The target is the Toprim domain of recombination protein RecR from Finegoldia magna: SVITVVEDSMNVISIEKTGEYNGKYHVLGGLLSPRDNIAPQDLNLENLFLRCKKDYVKEVILALSPTTNGDLTTNFIIEVLKNEEYNVKVSRIAMGVP

The starting binder is an antibody Fv: VH: QVQLQESGPGLVKPSETLSLTCTVSGFSVSSALWHWVRQAPGKGLEWLGVIASSRWTMYNTPFTSRLTISVDTSKNQFSLKLSSVTAADTAVYYCARALRGGLRHWGQGTLVTVSS VL: EIVLTQSPDFQSVTPKEKVTITCRASQSVIKALHWYQQKPDQSPKLLIKHASTLQSGIPSRFSGSGSGTDFTLTINSLEAEDAATYYCQQNFLLTGTFGQGTKLEIK

Structure prediction before any mutation:
Amino acid sequence: SVITVVEDSMNVISIEKTGEYNGKYHVLGGLLSPRDNIAPQDLNLENLFLRCKKDYVKEVILALSPTTNGDLTTNFIIEVLKNEEYNVKVSRIAMGVP
Amino acid sequence: QVQLQESGPGLVKPSETLSLTCTVSGFSVSSALWHWVRQAPGKGLEWLGVIASSRWTMYNTPFTSRLTISVDTSKNQFSLKLSSVTAADTAVYYCARALRGGLRHWGQGTLVTVSS
Amino acid sequence: EIVLTQSPDFQSVTPKEKVTITCRASQSVIKALHWYQQKPDQSPKLLIKHASTLQSGIPSRFSGSGSGTDFTLTINSLEAEDAATYYCQQNFLLTGTFGQGTKLEIK
Repeated sequence: SVITVVEDSMNVISIEKTGEYNGKYHVLGGLLSPRDNIAPQDLNLENLFLRCKKDYVKEVILALSPTTNGDLTTNFIIEVLKNEEYNVKVSRIAMGVP
Repeated sequence: QVQLQESGPGLVKPSETLSLTCTVSGFSVSSALWHWVRQAPGKGLEWLGVIASSRWTMYNTPFTSRLTISVDTSKNQFSLKLSSVTAADTAVYYCARALRGGLRHWGQGTLVTVSS
Repeated sequence: EIVLTQSPDFQSVTPKEKVTITCRASQSVIKALHWYQQKPDQSPKLLIKHASTLQSGIPSRFSGSGSGTDFTLTINSLEAEDAATYYCQQNFLLTGTFGQGTKLEIK
């Protein structure tokens, strides 16, 4: 299966409006932020990685903001997937920032 | 062929800052996860923290206010600073490298004694 | 924070016997759990990563199992050289905490 990782539920609506995606979503509830003391345990990351093991996910699409915190969060997820040897394809798309 | 070597003062006075450097050879410091781990005499291993290739850091909870881990790419080194030390910080300090999980490569360790 | 509790703290073991060491995590680490051997005056040596993957150069008498919160290191036929202290370590979400260690001695 395919999971698209998004920052919040409004991102789900944006992607659904395209009509071109039929996979599942994972909503993080935010982004990593050293300035705001938002660490990995503050986001819905544990459940993402449990889903990746449980659901036999073949692809993870990272659809996070192209901001400093979005890039930091994207790189963090990629490093976890690599370090814990998930057998998944990782793709990135840029989510527009208003 | 990856080799790690800790260096720094073996003796640090209480209330001062403990500074150590890990020199990396055989691999770029920019492309792995770099950890500091310590071991007080007769005690177990204690994880201090990690710095990722993106420069993002994670510190073990007791050290979040005192610990800084940083990278110097020009010297292929990463470093530890631990402020406001006490005798409880006396330990062998190890640097270590993780790639694809687990700490595969370790330095030989350096003893730092905190004493007046 | 994730706490790892090893059992037992210490074990005196006869050569050729099977040894089992457990590691319990305070919350799920999925398979992000690794085992190390440390002999006196040496750096730790990685034995097993990701719960069950035996590292190159490590004897096949060592094996690991588990996922989630409960993990086991097994030494199937103990050799004299296996006298050492053993640690589990988790790196879930890029952290790196260790268990308290298990010391094995030969009778």

The site is mostly helical. It has a hydrophobic stretch that includes Pro40, Phe49, Leu72, Phe76 and Val80, and a polar, acidic edge made of Glu79, Asn83, Glu84 and Glu85. The antibody's CDR-H2, CDR-L1 and CDR-L3 loops cover the hydrophobic part, while CDR-H3 and CDR-L2 meet the edge.

Binder residues carry H: or L: for the heavy or light chain and are numbered sequentially along each; target residues have no prefix. Each trial edits the best design so far, called the reference. All structures and outcomes here are computed predictions, untested by experiment.

## Trial 1: H:Trp56→Tyr

In CDR-H2, H:Trp56→Tyr outperforms the starting design in silico. Tryptophan rests against Pro40, Leu72 and Phe76, and tyrosine keeps those partners while also reaching Leu32. The smaller aromatic ring seems to fit this hydrophobic patch better. The variant becomes the reference.

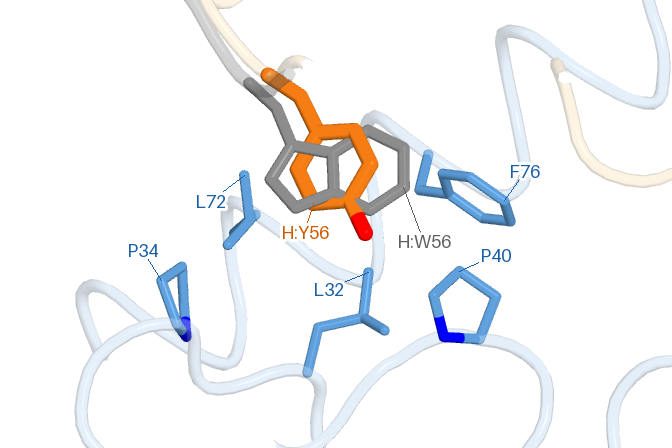
H:Trp56→Tyr, with the old side chain in gray, the new one in orange, and target residues Leu32, Pro34, Pro40, Leu72 and Phe76 in blue. The close-ups each come from a single predicted structure, whose polar contacts are dashed; the discussion ignores those that don't recur across predictions.

## Trial 2: H:Arg100→Phe

The CDR-H3 edit H:Arg100→Phe is predicted to weaken binding greatly. Arginine lies against Glu85 and forms a salt bridge with it, whereas the phenylalanine variant cannot be placed reliably on the target. A neutral ring is probably a poor partner for this acidic edge, so arginine stays.

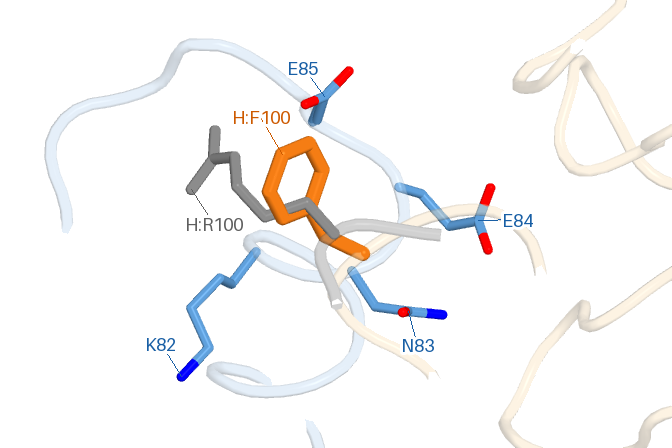
H:Arg100→Phe laid onto the reference pose, beside Lys82, Asn83, Glu84 and Glu85.

## Trial 3: H:Ala52→Thr

H:Ala52→Thr, in CDR-H2, scores above the reference and is carried forward. Alanine has no steady target contact, and threonine only grazes Glu79. Nearby, H:Met58 gains packing against Phe76. The branched side chain may help position the loop, since its own contact explains little.

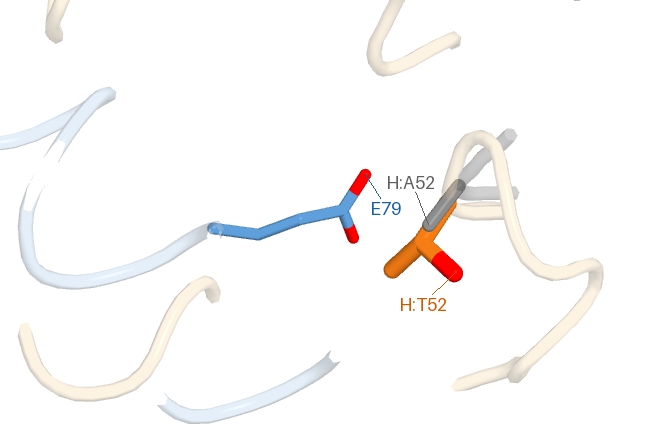
H:Ala52→Thr with the target's Glu79.

## Trial 4: L:Asn91→Asp

In CDR-L3, L:Asn91→Asp is predicted to strengthen binding. Asparagine just brushes Asn83 and Glu84. Aspartate forms a hydrogen bond to Asn83, although it also puts a negative charge close to Glu84. The bond appears to be worth more than the repulsion costs, and the edit joins the reference.

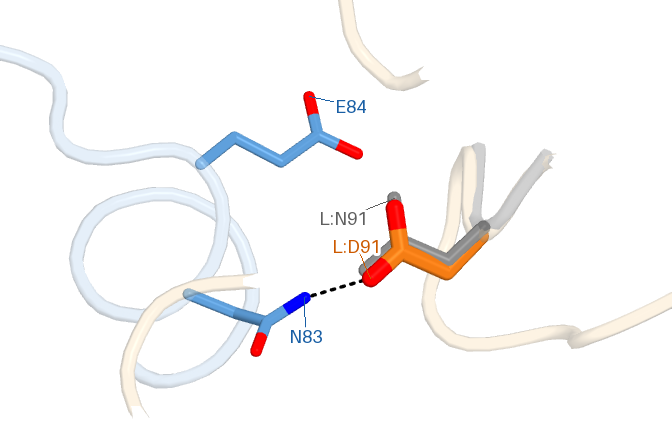
L:Asn91→Asp beside Asn83 and Glu84.

## Trial 5: H:Met58→Tyr

With H:Met58→Tyr in CDR-H2, the design scores below the reference. Methionine touches Pro40 and Phe76; tyrosine keeps Pro40, loses Phe76 and hydrogen-bonds to Gln41. A rigid ring may fit here less easily than a flexible chain, despite the new bond. The edit is dropped.

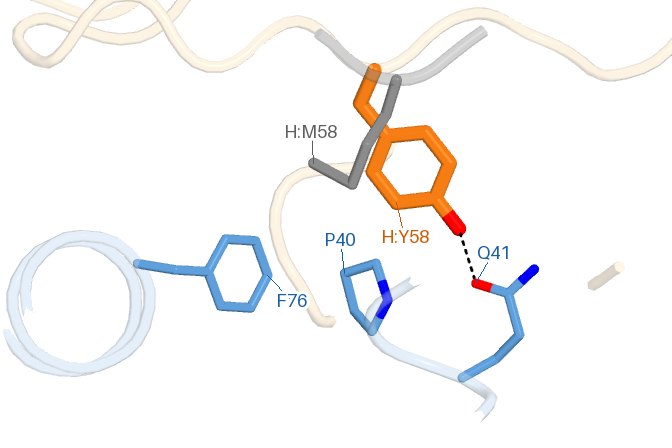
H:Met58→Tyr with Pro40, Gln41 and Phe76.

## Trial 6: H:Met58→Leu

H:Met58→Leu scores about level with the reference, which stays as it is. Leucine holds on to Pro40 but not Phe76, and L:Gln27 picks up a hydrogen bond to Glu46. Either the Phe76 contact matters little from this position, or the new bond offsets its loss.

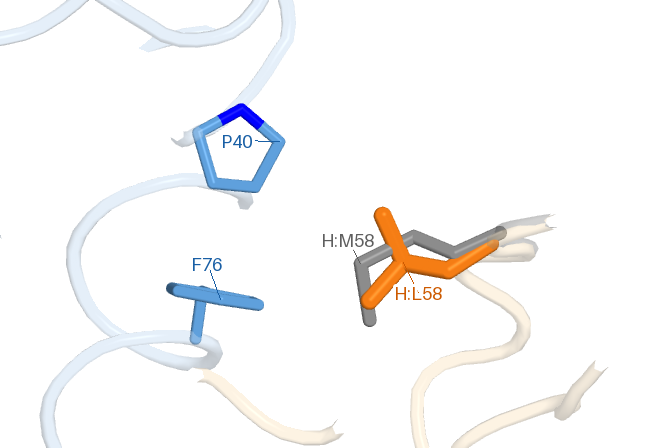
H:Met58→Leu next to Pro40 and Phe76.

## Trial 7: H:Ser31→Asp

The CDR-H1 edit H:Ser31→Asp leaves predicted binding about the same and is not kept. Neither side chain has a lasting contact with the target, so the added charge presumably sits too far away to matter.

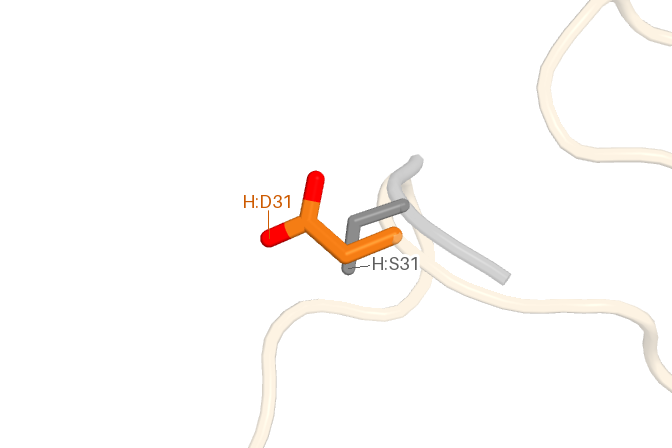
H:Ser31→Asp, with no target residue close enough to draw.

## Trial 8: L:Lys49→Asn

In the light-chain framework, L:Lys49→Asn performs much like the reference in silico. Lysine's salt bridge to Glu85 disappears, and asparagine makes no steady contact in its place. The bridge seems dispensable, perhaps because H:Arg100 and L:His50 also engage Glu85. With nothing gained, lysine stays.

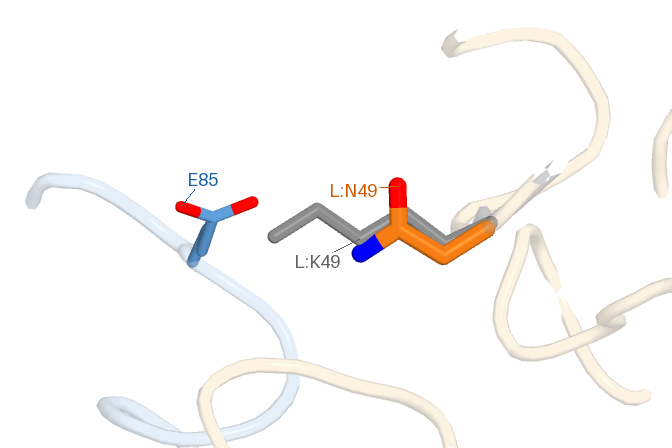
L:Lys49→Asn with the target's Glu85.

## Trial 9: H:Gly101→Tyr

H:Gly101→Tyr, in CDR-H3, scores far below the reference and is discarded. Glycine uses its backbone to hydrogen-bond with Asn83, including to that residue's own backbone. With tyrosine, no dependable binding arrangement emerges. Such a close approach of main chains probably leaves little room for a large side chain.

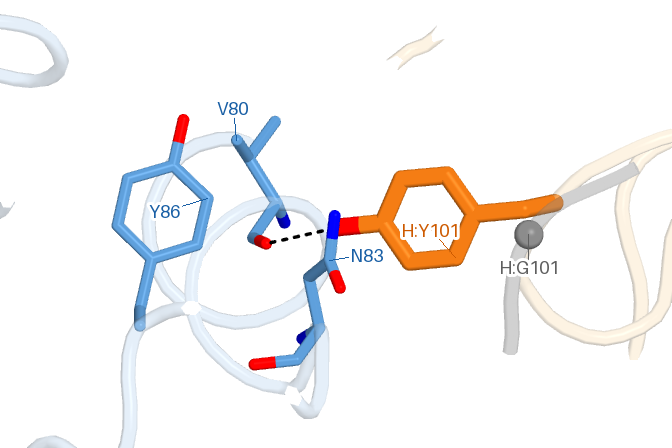
H:Gly101→Tyr among Val80, Asn83 and Tyr86.

## Trial 10: H:Gly101→Leu

H:Gly101→Leu underperforms by a wide margin in silico. Leucine presses against Asn83, but glycine's backbone bonds are gone. H:Leu33 also loses Asn83, and H:Arg100 stops packing against Glu85. In the light chain, L:Ile30 trades Phe49 for Tyr86 while L:Phe92 picks up Phe49. Bulk here appears to shift the wider interface, so glycine remains.

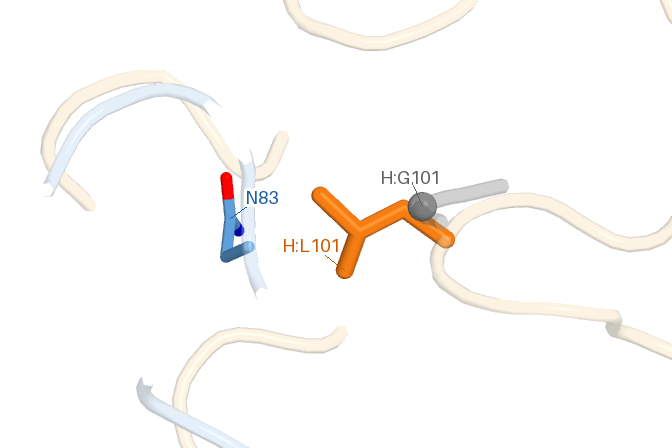
H:Gly101→Leu beside Asn83.

## Trial 11: L:Lys49→Tyr

Predicted binding is essentially unchanged by the framework edit L:Lys49→Tyr, which is not adopted. The salt bridge to Glu85 gives way to a glancing touch from the tyrosine. As with asparagine, this suggests that the position does not need a positive charge.

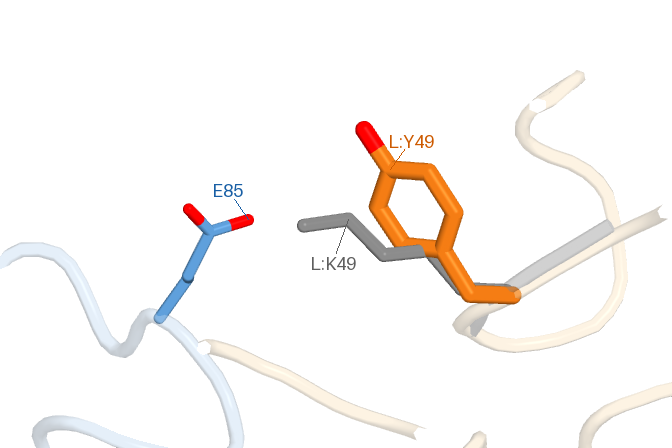
L:Lys49→Tyr near Glu85.

## Trial 12: H:Leu33→Tyr

In CDR-H1, H:Leu33→Tyr is predicted to weaken binding sharply. Leucine sits against Asn83, while the tyrosine variant finds no convincing position on the target. Several loops converge on Asn83, and a larger ring may crowd them. The reference keeps leucine.

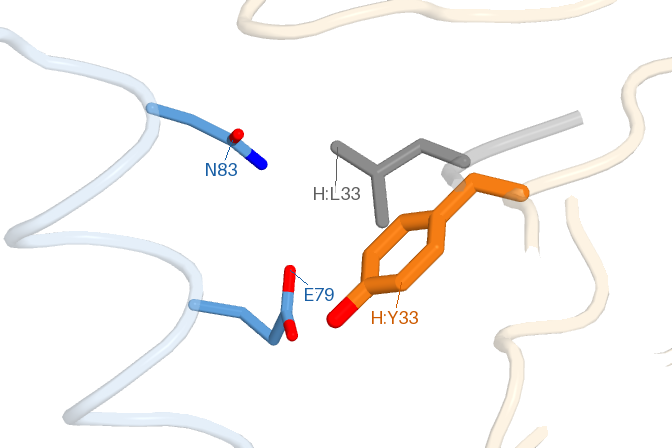
H:Leu33→Tyr with Glu79 and Asn83.

## Trial 13: L:Leu93→Ile

The CDR-L3 edit L:Leu93→Ile scores far below the reference and is set aside. Leucine packs against Leu45 and Phe49, isoleucine against Glu46 and Phe49. The light chain gains contacts, pairing L:Gln27 with Glu46, L:Ile30 with Tyr86 and L:Lys31 with Glu85.

The heavy chain, however, loses the packing of H:Leu33 on Asn83 and of H:Arg100 on Glu85, along with the bond between the backbones of H:Gly101 and Asn83. Moving the side chain's branch point may be enough to nudge the antibody away from those anchors.

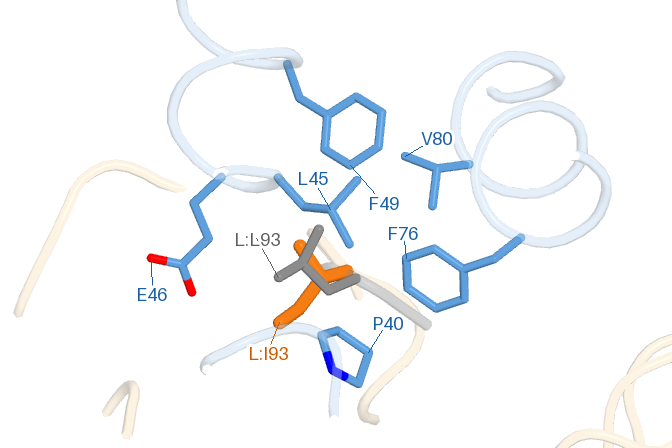
L:Leu93→Ile among Pro40, Leu45, Glu46, Phe49, Phe76 and Val80.

## Trial 14: H:Arg100→Met

H:Arg100→Met, in CDR-H3, heavily underperforms the reference in silico. Methionine is long and flexible like arginine but cannot form its salt bridge with Glu85, and the modelled complex becomes uncertain. Together with the phenylalanine result, this points to arginine's charged tip as the important feature. Arginine is retained.

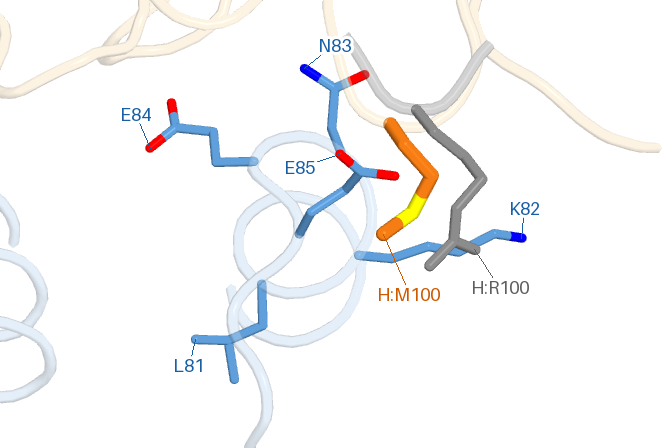
H:Arg100→Met laid onto the reference pose, with Leu81, Lys82, Asn83, Glu84 and Glu85.

## Trial 15: L:Leu94→Met

In CDR-L3, L:Leu94→Met is predicted to weaken binding substantially and is dropped. Methionine keeps leucine's contacts with Phe76, Glu79 and Val80 but misses Asn83, and H:Met58 comes away from Phe76. Leucine's compact, branched shape may fill the space better, though these modest changes do not fully explain so large a fall.

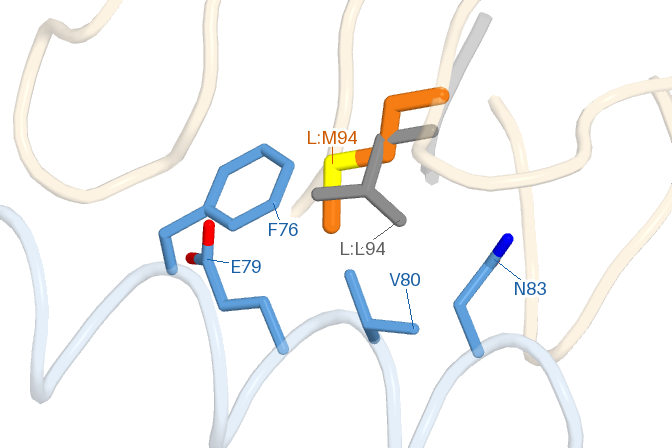
L:Leu94→Met with Phe76, Glu79, Val80 and Asn83.

## Trial 16: L:Leu94→Arg

With L:Leu94→Arg, the design scores far below the reference. Leucine nestles against Phe76, Glu79, Val80 and Asn83, whereas the arginine variant has no trustworthy placement. Even with Glu79 nearby, a long, charged side chain probably fits poorly against this partly hydrophobic surface. Leucine stays.

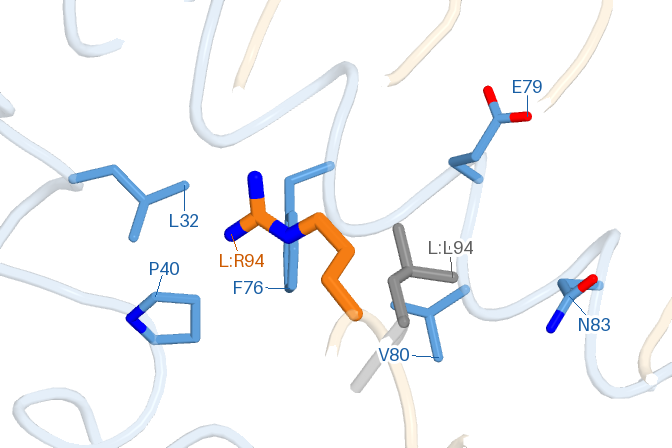
L:Leu94→Arg laid onto the reference pose, among Leu32, Pro40, Phe76, Glu79, Val80 and Asn83.

## Trial 17: H:Tyr56→Lys

The CDR-H2 edit H:Tyr56→Lys underperforms severely in silico and is not kept. In the reference, tyrosine lies among Leu32, Pro34, Pro40, Leu72 and Phe76. With lysine, the prediction does not settle on a clear complex. The likely cause is exchanging a broad ring for a narrow, charged chain in nonpolar surroundings.

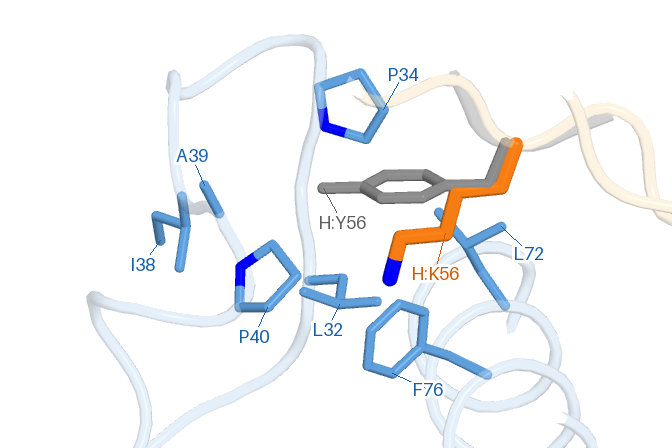
H:Tyr56→Lys laid onto the reference pose, with target residues including Leu32, Pro34, Pro40, Leu72 and Phe76.

## Trial 18: H:Met58→Phe

H:Met58→Phe, in CDR-H2, scores below the reference, so methionine remains. Phenylalanine preserves the contacts with Pro40 and Phe76, but its neighbor H:Tyr56 loses those same partners. The rings may be competing for space. Tyrosine at position 58 also falls short while leucine is tolerated, which suggests that aromatic bulk is the problem.

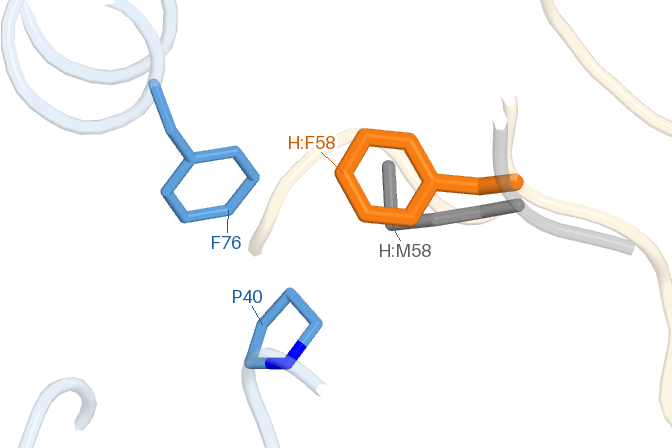
H:Met58→Phe beside Pro40 and Phe76.

## The best design

The best design carries H:Trp56→Tyr, H:Ala52→Thr and L:Asn91→Asp. It far outperforms the starting antibody in silico, and its interface is predicted with confidence.

Its sequence is: VH: QVQLQESGPGLVKPSETLSLTCTVSGFSVSSALWHWVRQAPGKGLEWLGVITSSRYTMYNTPFTSRLTISVDTSKNQFSLKLSSVTAADTAVYYCARALRGGLRHWGQGTLVTVSS VL: EIVLTQSPDFQSVTPKEKVTITCRASQSVIKALHWYQQKPDQSPKLLIKHASTLQSGIPSRFSGSGSGTDFTLTINSLEAEDAATYYCQQDFLLTGTFGQGTKLEIK

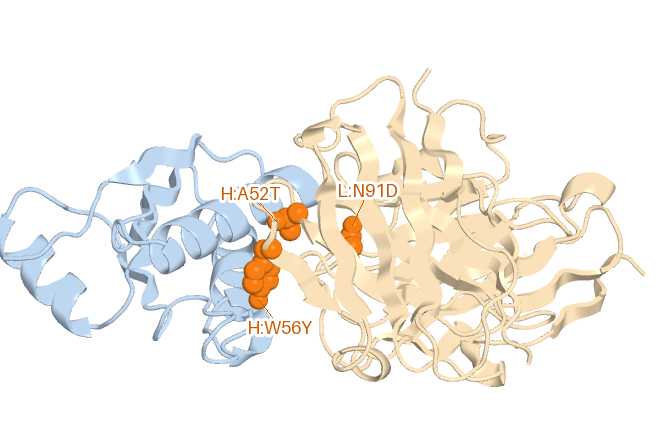
The final complex, with the target in pale blue, the binder in pale orange and the side chains that differ from the start as orange spheres.

## What this target wants

On the hydrophobic stretch, the predictions favor closely fitted side chains. An aromatic ring at H:56 covers the patch around Pro40, Leu72 and Phe76, with tyrosine preferred to tryptophan. It is best accompanied by threonine at H:52 and by methionine or leucine, rather than another ring, at H:58. Leucine is favored at L:93, against Leu45 and Phe49, and at L:94, against Phe76 and Val80. Even the conservative replacements tried for these leucines are costly.

On the polar edge, the predictions favor arginine at H:100 to pair with Glu85, and a close fit around Asn83: glycine at H:101 for backbone hydrogen bonds, leucine at H:33 for packing and aspartate at L:91 as a hydrogen-bond acceptor. Positions H:31 and L:49 tolerate the edits tried.

The changes to avoid, according to the predictions, are adding bulk at H:33 or H:101, removing the charge at H:100, and putting a positive charge against the hydrophobic surface from H:56 or L:94.